# Greasy Strands and Scattered Charge: Designing a Minibinder for a DUF1795 Protein

The site posed a mixed chemical problem. Its strands and loops offered greasy side chains (Leu12, Val14, Phe91, Ile95, Val96, Leu115, Val149), but arginines (Arg16, Arg102, Arg113, Arg117) and acids (Glu89, Asp151) sat among them. A binder had to cover the grease without burying a charge unpaired or setting like charges together.

The target was a DUF1795 domain-containing protein from a Chloroflexota bacterium, possibly a single domain of it. The binder was a 90-residue minibinder that met it mainly through helices 1 and 3. Nothing here was tested at the bench: the structures and every effect on binding are a model's predictions.

Target sequence: MEPRQVPGQTPLAVYRDSIHGLALLYPDWWQAFDSPTGKLFSPGNLDTFISLEASSLGMRVAARDLPELEKGFLTGLRNMPDSELLSHEVFDGGIVLGLDARQRYDGKKRWVRLLYRGELQVRLIAQGATEPEFDFWLPSFNPAMTSFVFDAIVMPTESY

Starting binder sequence: HEEEEDEDEEEEEEERKENREILKIPFKIEYVLEEIRKALKKGDEEKVDEGLEEFYELLDKVEDAAPGNNGWVGPYIDLIIEMVDELLEQ

Predicted starting complex, target first:
Amino acid sequence: MEPRQVPGQTPLAVYRDSIHGLALLYPDWWQAFDSPTGKLFSPGNLDTFISLEASSLGMRVAARDLPELEKGFLTGLRNMPDSELLSHEVFDGGIVLGLDARQRYDGKKRWVRLLYRGELQVRLIAQGATEPEFDFWLPSFNPAMTSFVFDAIVMPTESY
Amino acid sequence: HEEEEDEDEEEEEEERKENREILKIPFKIEYVLEEIRKALKKGDEEKVDEGLEEFYELLDKVEDAAPGNNGWVGPYIDLIIEMVDELLEQ
Repeated sequence: MEPRQVPGQTPLAVYRDSIHGLALLYPDWWQAFDSPTGKLFSPGNLDTFISLEASSLGMRVAARDLPELEKGFLTGLRNMPDSELLSHEVFDGGIVLGLDARQRYDGKKRWVRLLYRGELQVRLIAQGATEPEFDFWLPSFNPAMTSFVFDAIVMPTESY
Repeated sequence: HEEEEDEDEEEEEEERKENREILKIPFKIEYVLEEIRKALKKGDEEKVDEGLEEFYELLDKVEDAAPGNNGWVGPYIDLIIEMVDELLEQ
């Protein structure tokens, strides 16, 4: 039985997906699980995790699309059972667009990011099985959520 | 002069603002990487140099936002520099 790690002092591994062109850092001792659309990393309790899901929208997303995307994002979060939206933010980074939220949901706490570049949508979720569990792991969630990057080598060339 | 409660509340709000700004720096780096890629394809050496200068300024902001040993800033910087090196080789 492994002792509970001290978040923020744990060595980090790089996850790099050359198919979708993305990368992030995660704690190197966490278990990693594959899915058809992404990856999930967990310290052992599967209700506590960092997840990444990537999909192609079939069309490019631009900054002018952000108001409608934000509306759908917030509507979706508010429609979850026993949920409370704590905060949200919209970011226009030029070629990367982002929607960011924190919420309580069914006794859990989540940090959700939707990220867009070109036709690609990435959904990042950092979830704690309880609010205290989320708070405990936040120093590990921060690196993963913040380190995420679209891999410029793999990304489609900007059209003229 | 020194009201402990007021100073604590201002300090917490400033930390929250700084944390939100740190979260945006990687998006700005991604934008600069794309500008460098476009400049490379056009053979515009001046724009490549300008982009690299801005890129390293953004890396300095990441280091400043997490001084000392946060455990992740170093590996992040290594990853992003590797991506720039790969880009310049193409």

## Candidate 1: Y76W/E82W

This candidate put two tryptophans on helix 3 of the starting design. The pair was expected to reduce affinity greatly, so the start remained the best design so far. Tyr76 had packed on the target's Ser147, and Glu82 had formed a salt bridge with its Arg16. The model settled on no reliable placement for the new side chains. One plausible reason is that tryptophan cannot replace the negative charge at 82, though the two mutations were not separated.

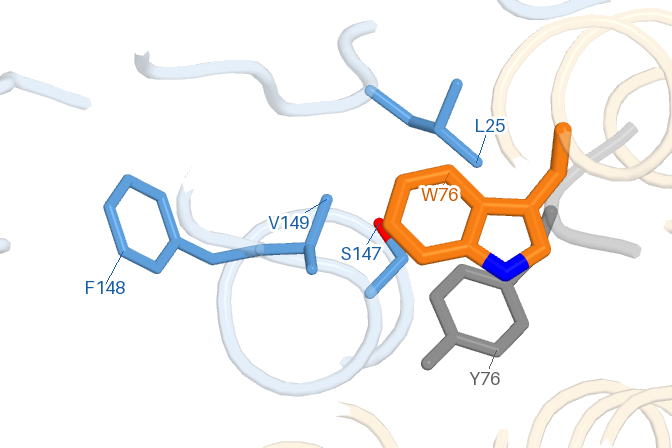
Close-up of Y76W, with the old side chain in gray, the new one in orange and the target's Leu25, Ser147, Phe148 and Val149 in blue. In every panel, a dashed line is a polar contact in that particular model; the text goes by what most predictions agree on, which may be fewer bonds.

## Candidate 2: K41Q

Here the mutation swapped a charged side chain for a neutral one near the end of helix 1. Affinity was expected to stay about the same, and the best design so far was kept. Lys41 had hydrogen-bonded to the target's Thr157, and Gln41 did too. Both side chains are polar, which probably explains the small effect.

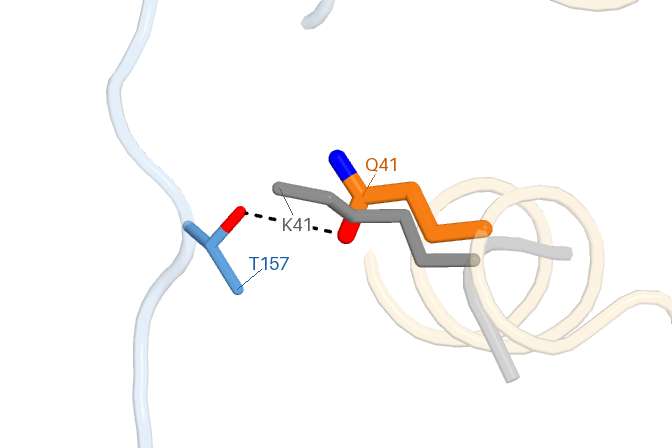
Close-up of K41Q with the target's Thr157.

## Candidate 3: E34D

This mutation, also on helix 1, kept the acid but shortened its side chain. No real change in affinity was expected, and the design was not carried forward. Glu34 had packed on the target's Ile95 and paired with its Arg117; Asp34 kept the packing but lost the salt bridge. That bridge was probably worth little. Elsewhere, the binder's Arg37 lost its hydrogen bonds to the backbone of Met155 and Pro156 but packed on Met155 instead.

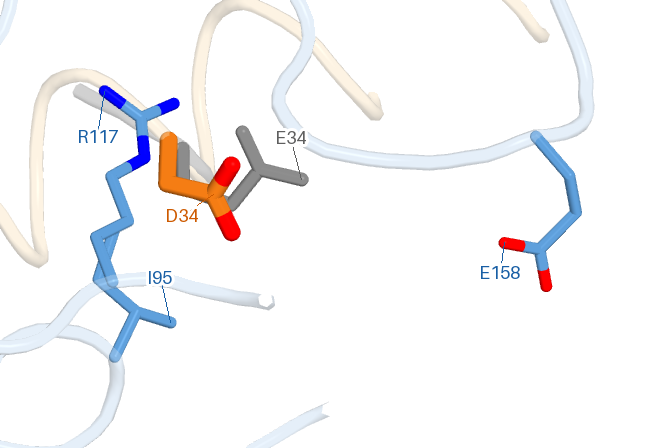
Close-up of E34D with the target's Ile95, Arg117 and Glu158.

## Candidate 4: R37N

The mutation replaced a long, charged side chain on helix 1 with a short, neutral one. It was expected to leave affinity nearly unchanged, so the best design so far stood. Arg37 had hydrogen-bonded to the backbone of Met155 and Pro156, yet it also sat near the target's Arg117, a like charge. Asn37 made only slight contact with Ala152 and Thr157. Relief from repulsion may have offset the lost hydrogen bonds.

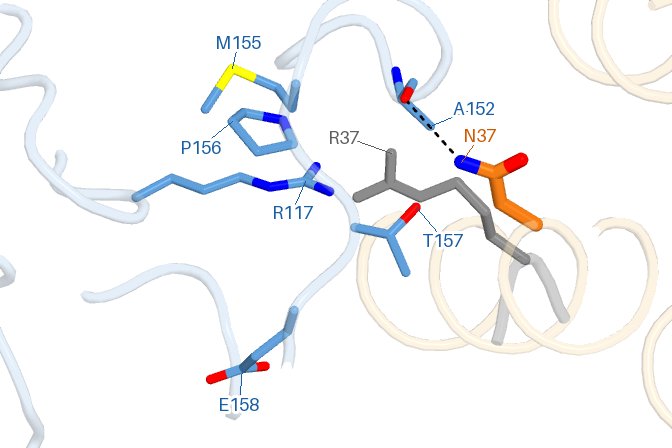
Close-up of R37N with the target's Arg117, Ala152, Met155, Pro156, Thr157 and Glu158.

## Candidate 5: L23V/E30A

Two helix 1 side chains were trimmed together. The candidate was expected to reduce affinity, and it was set aside. Leu23 had packed on the target's Trp111 and Thr146. Glu30 had done more: it packed on Val96, Val149 and Phe150, paired with Arg117 and hydrogen-bonded to the backbone of Phe150. The model gave no trustworthy position for either replacement. Alanine is too small and nonpolar to do glutamate's polar work, which may have contributed, but the pair leaves the blame open.

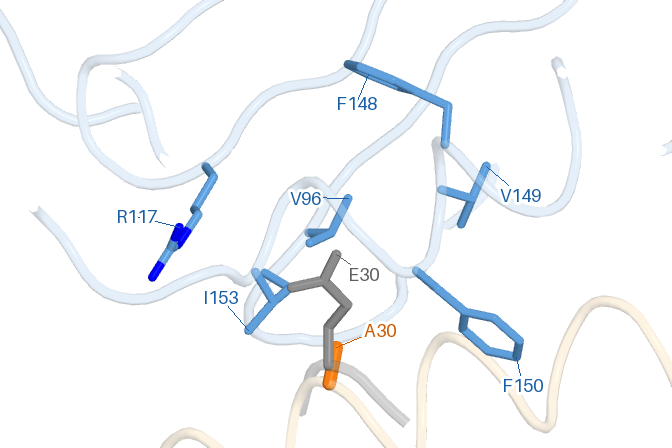
Close-up of E30A with the target's Val96, Arg117, Phe148, Val149, Phe150 and Ile153.

## Candidate 6: W72F/L87V

Both mutations shrank hydrophobic side chains on helix 3. Together they were expected to reduce affinity greatly, and the best design so far did not change. Trp72 had packed on the target's Pro143 and Thr146, and Leu87 on its Ile153. Neither new side chain was placed with confidence. Lost greasy surface is a reasonable suspicion, but the two positions cannot be told apart here.

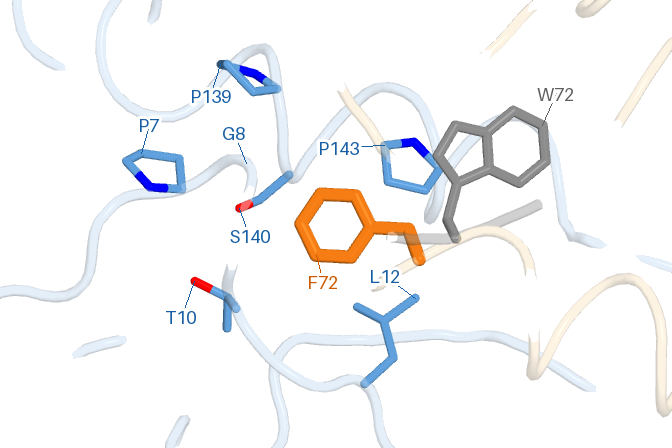
Close-up of W72F with the target's Pro7, Gly8, Thr10, Leu12, Pro139, Ser140 and Pro143.

## Candidate 7: E30G/M83Q

This pair removed the side chain at 30 on helix 1 and made position 83 on helix 3 polar. A large reduction in affinity was expected, so the candidate was dropped. Glu30 had the packing, salt bridge and hydrogen bond already described, while Met83 had packed on the target's Arg16, Val149 and Asp151. The new contacts could not be read reliably. Glycine has no side chain with which to replace any of glutamate's contacts, a likely part of the problem, though Gln83 may share it.

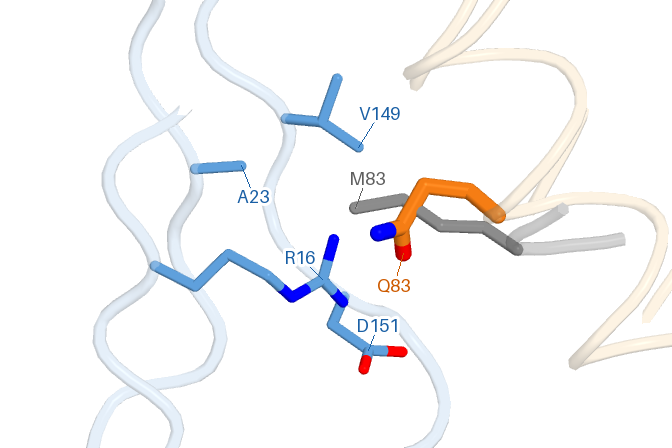
Close-up of M83Q with the target's Arg16, Ala23, Val149 and Asp151.

## Candidate 8: P26I

A single mutation replaced the proline within helix 1. It was expected to enhance affinity greatly and became the best design so far. The direct contact hardly explains this, because Pro26 and Ile26 both packed on the target's Thr146. Proline generally fits poorly inside a helix, so a better-formed helix 1 may be the reason. Nearby, the binder's Asn19 gained a hydrogen bond to Asn142 and its Arg20 a salt bridge with Glu89, while Glu30 lost its salt bridge with Arg117.

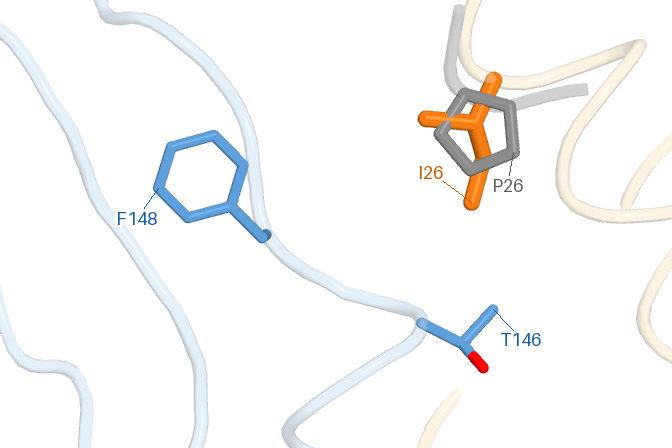
Close-up of P26I with the target's Thr146 and Phe148.

## Candidate 9: E45Y/W72Y

Built on P26I, this candidate placed tyrosines on helix 2 and helix 3. It was expected to reduce affinity greatly, leaving the P26I design in place. Position 45 had no steady target contact before or after. Trp72 had packed on Pro143, Thr146 and Ser147; Tyr72 touched Asn142, Pro143 and Thr146. Tyrosine's smaller ring may have covered the site less well. Ile80 also lost its packing on Val149, and Glu82 its salt bridge with the target's Arg16.

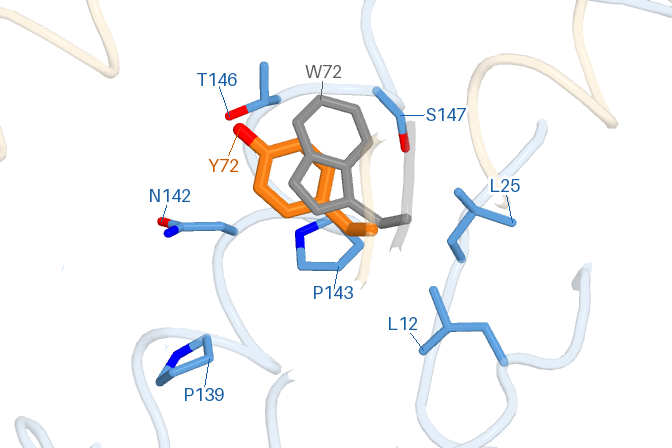
Close-up of W72Y with the target's Leu12, Leu25, Pro139, Asn142, Pro143, Thr146 and Ser147.

## Candidate 10: G71W/Y76L

One mutation changed the loop just before helix 3, the other a side chain within that helix. The pair was expected to enhance affinity, and it became the best design so far. Gly71 had only grazed the target's Leu12, whereas Trp71 packed on Gly8, Gln9, Thr10 and Leu12. Leu76 kept tyrosine's contact with Ser147. The large new aromatic surface at 71 is a likely contributor, although Y76L was never tested apart from it.

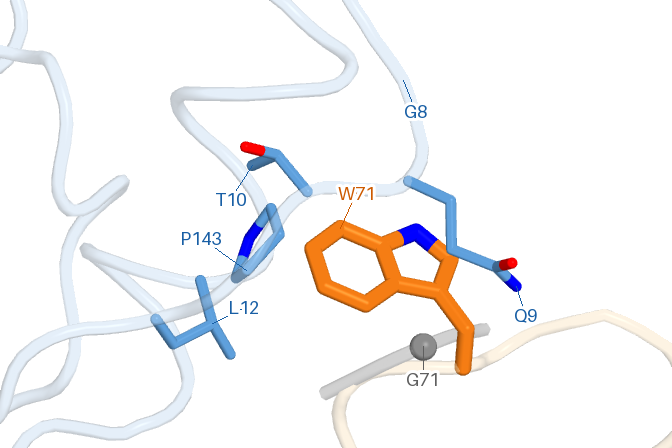
Close-up of G71W with the target's Gly8, Gln9, Thr10, Leu12 and Pro143.

## Candidate 11: I22G/F27W

Both mutations fell on helix 1, one removing a side chain and the other enlarging a ring. Affinity was expected to drop greatly, so the best design so far was retained. Ile22 had packed on the target's Thr146; Gly22 made no steady contact. Phe27 had packed on Phe91, Gly93, Val96 and Leu115, but Trp27 kept only the first two. The larger ring may have been too bulky there, with the loss at 22 adding to the harm.

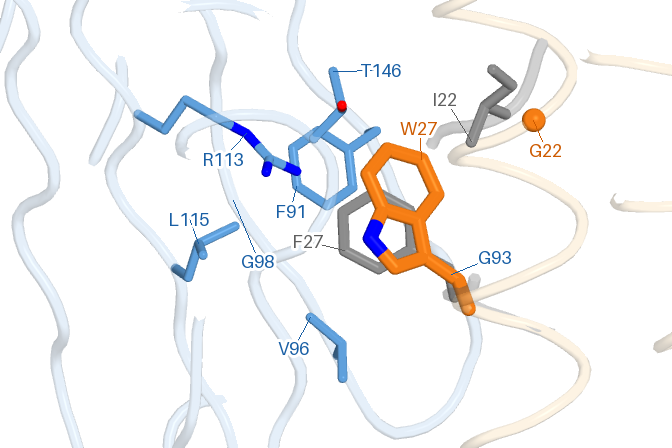
Close-up of F27W and I22G with the target's Phe91, Gly93, Val96, Gly98, Arg113, Leu115 and Thr146.

## Candidate 12: R16D/E34Y

On helix 1, one mutation reversed a charge and the other exchanged an acid for an aromatic side chain. The candidate was expected to enhance affinity and became the best design so far. The binder's Arg16 had packed on the target's Arg102 despite their like charges; Asp16 touched it only lightly. Tyr34 kept the contact with Ile95 and added Met155. Less repulsion and more aromatic surface may both have helped, but their shares are unknown.

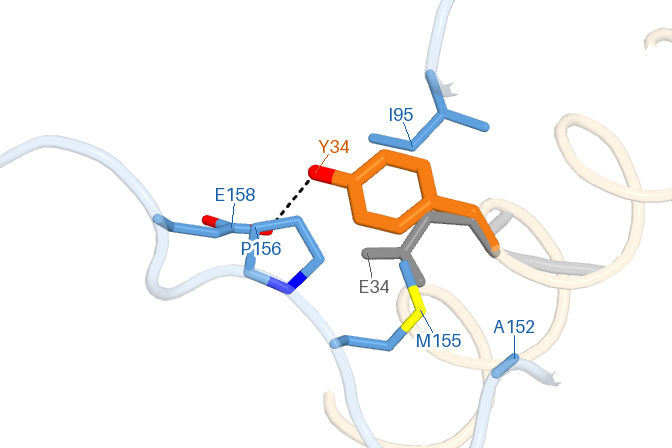
Close-up of E34Y with the target's Ile95, Ala152, Met155, Pro156 and Glu158.

## Candidate 13: R37K/W72Y

This pair kept the positive charge at 37 and put a smaller ring at 72. It was expected to reduce affinity and was not adopted. Lys37 still hydrogen-bonded to the backbone of Ala152 and Ile153, and also of Met155, but its packing moved from Ala152 and Met155 to Thr157. Tyr72 still packed on Pro143 and Thr146. These contacts do not clearly explain the decline; tyrosine's smaller surface is one possibility.

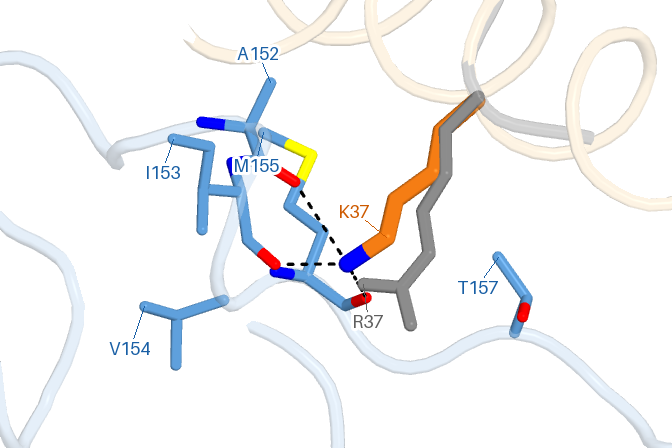
Close-up of R37K with the target's Ala152, Ile153, Val154, Met155 and Thr157.

## Candidate 14: L23V/L33M

Two hydrophobic side chains on helix 1 were exchanged for other hydrophobic ones. Affinity was expected to hold about level, and the best design so far stayed put. Val23 kept leucine's packing on Arg113 and Thr146 and added Phe91. Met33, like Leu33, made only light contact around Phe150 and Ala152. Preserved greasy character probably explains the small effect.

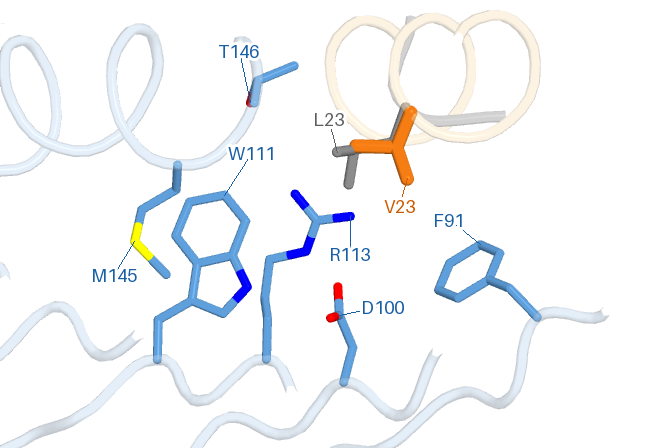
Close-up of L23V with the target's Phe91, Asp100, Trp111, Arg113, Met145 and Thr146.

## Candidate 15: Y31K

The mutation replaced an aromatic side chain on helix 1 with a long, charged one. Little or no change in affinity was expected, and the design was not carried forward. Tyr31 had packed on the target's Gly94 and Ile95; Lys31 kept Ile95. The greasy part of lysine's chain may have been enough for this contact.

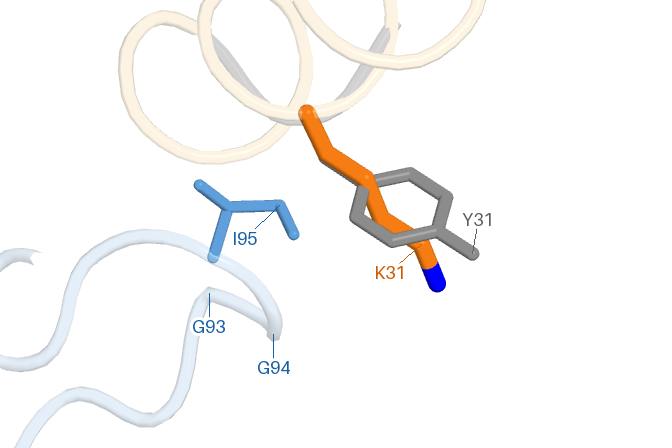
Close-up of Y31K with the target's Gly93, Gly94 and Ile95.

## Candidate 16: F27M/W72Y

Here one aromatic side chain gave way to a flexible one, and another to a smaller ring. The pair was expected to reduce affinity greatly, so the best design so far held. Phe27 had packed on Phe91, Gly93, Val96, Gly98 and Leu115; Met27 lost the last two. Tyr72 again packed on Pro143 and Thr146. The loss of a rigid aromatic ring at 27 may matter, but W72Y came with it.

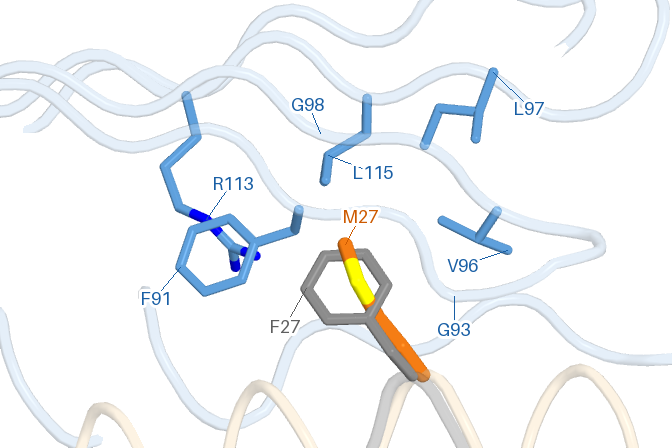
Close-up of F27M with the target's Phe91, Gly93, Val96, Leu97, Gly98, Arg113 and Leu115.

## The design that emerged

The overall best was candidate 12, which carried P26I, G71W/Y76L and R16D/E34Y. Its affinity was predicted to be far better than that of the starting design.

Final binder sequence: HEEEEDEDEEEEEEEDKENREILKIIFKIEYVLYEIRKALKKGDEEKVDEGLEEFYELLDKVEDAAPGNNWWVGPLIDLIIEMVDELLEQ

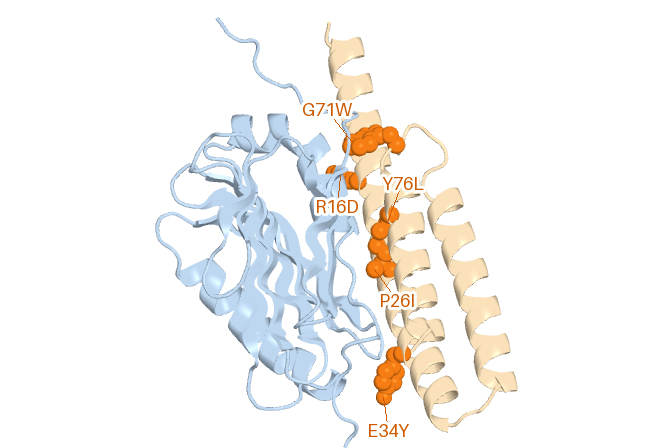
The whole final complex, with the target in pale blue, the binder in pale orange and the side chains that differ from the start shown as orange spheres.

## What this target wants from a binder

The predictions favor a large aromatic anchor on helix 3: Trp72 against Pro143 and Thr146. Every candidate with phenylalanine or tyrosine there fell, though always alongside another mutation. They also favor Phe27 against Phe91, Val96 and Leu115, since candidates with tryptophan or methionine there did poorly, again in pairs.

Glu30 appears worth keeping for its packing and its hydrogen bond to the backbone of Phe150. Its salt bridge with Arg117 seems dispensable, as the best design lacked it. Greasy side chains at 22, 83 and 87 look sensible, but each was tested only once, in a pair.

Isoleucine at 26 has the clearest support, having been tried alone; proline there is best avoided. Tryptophan at 71 and tyrosine at 34 are favored for added surface, with credit shared between partners. Positions 23, 31, 37 and 41 appear more forgiving, provided their chemistry suits the surroundings. The main things to avoid are shrinking the aromatic anchors, stripping Glu30 and placing positive charge beside the target's arginines without a compensating contact.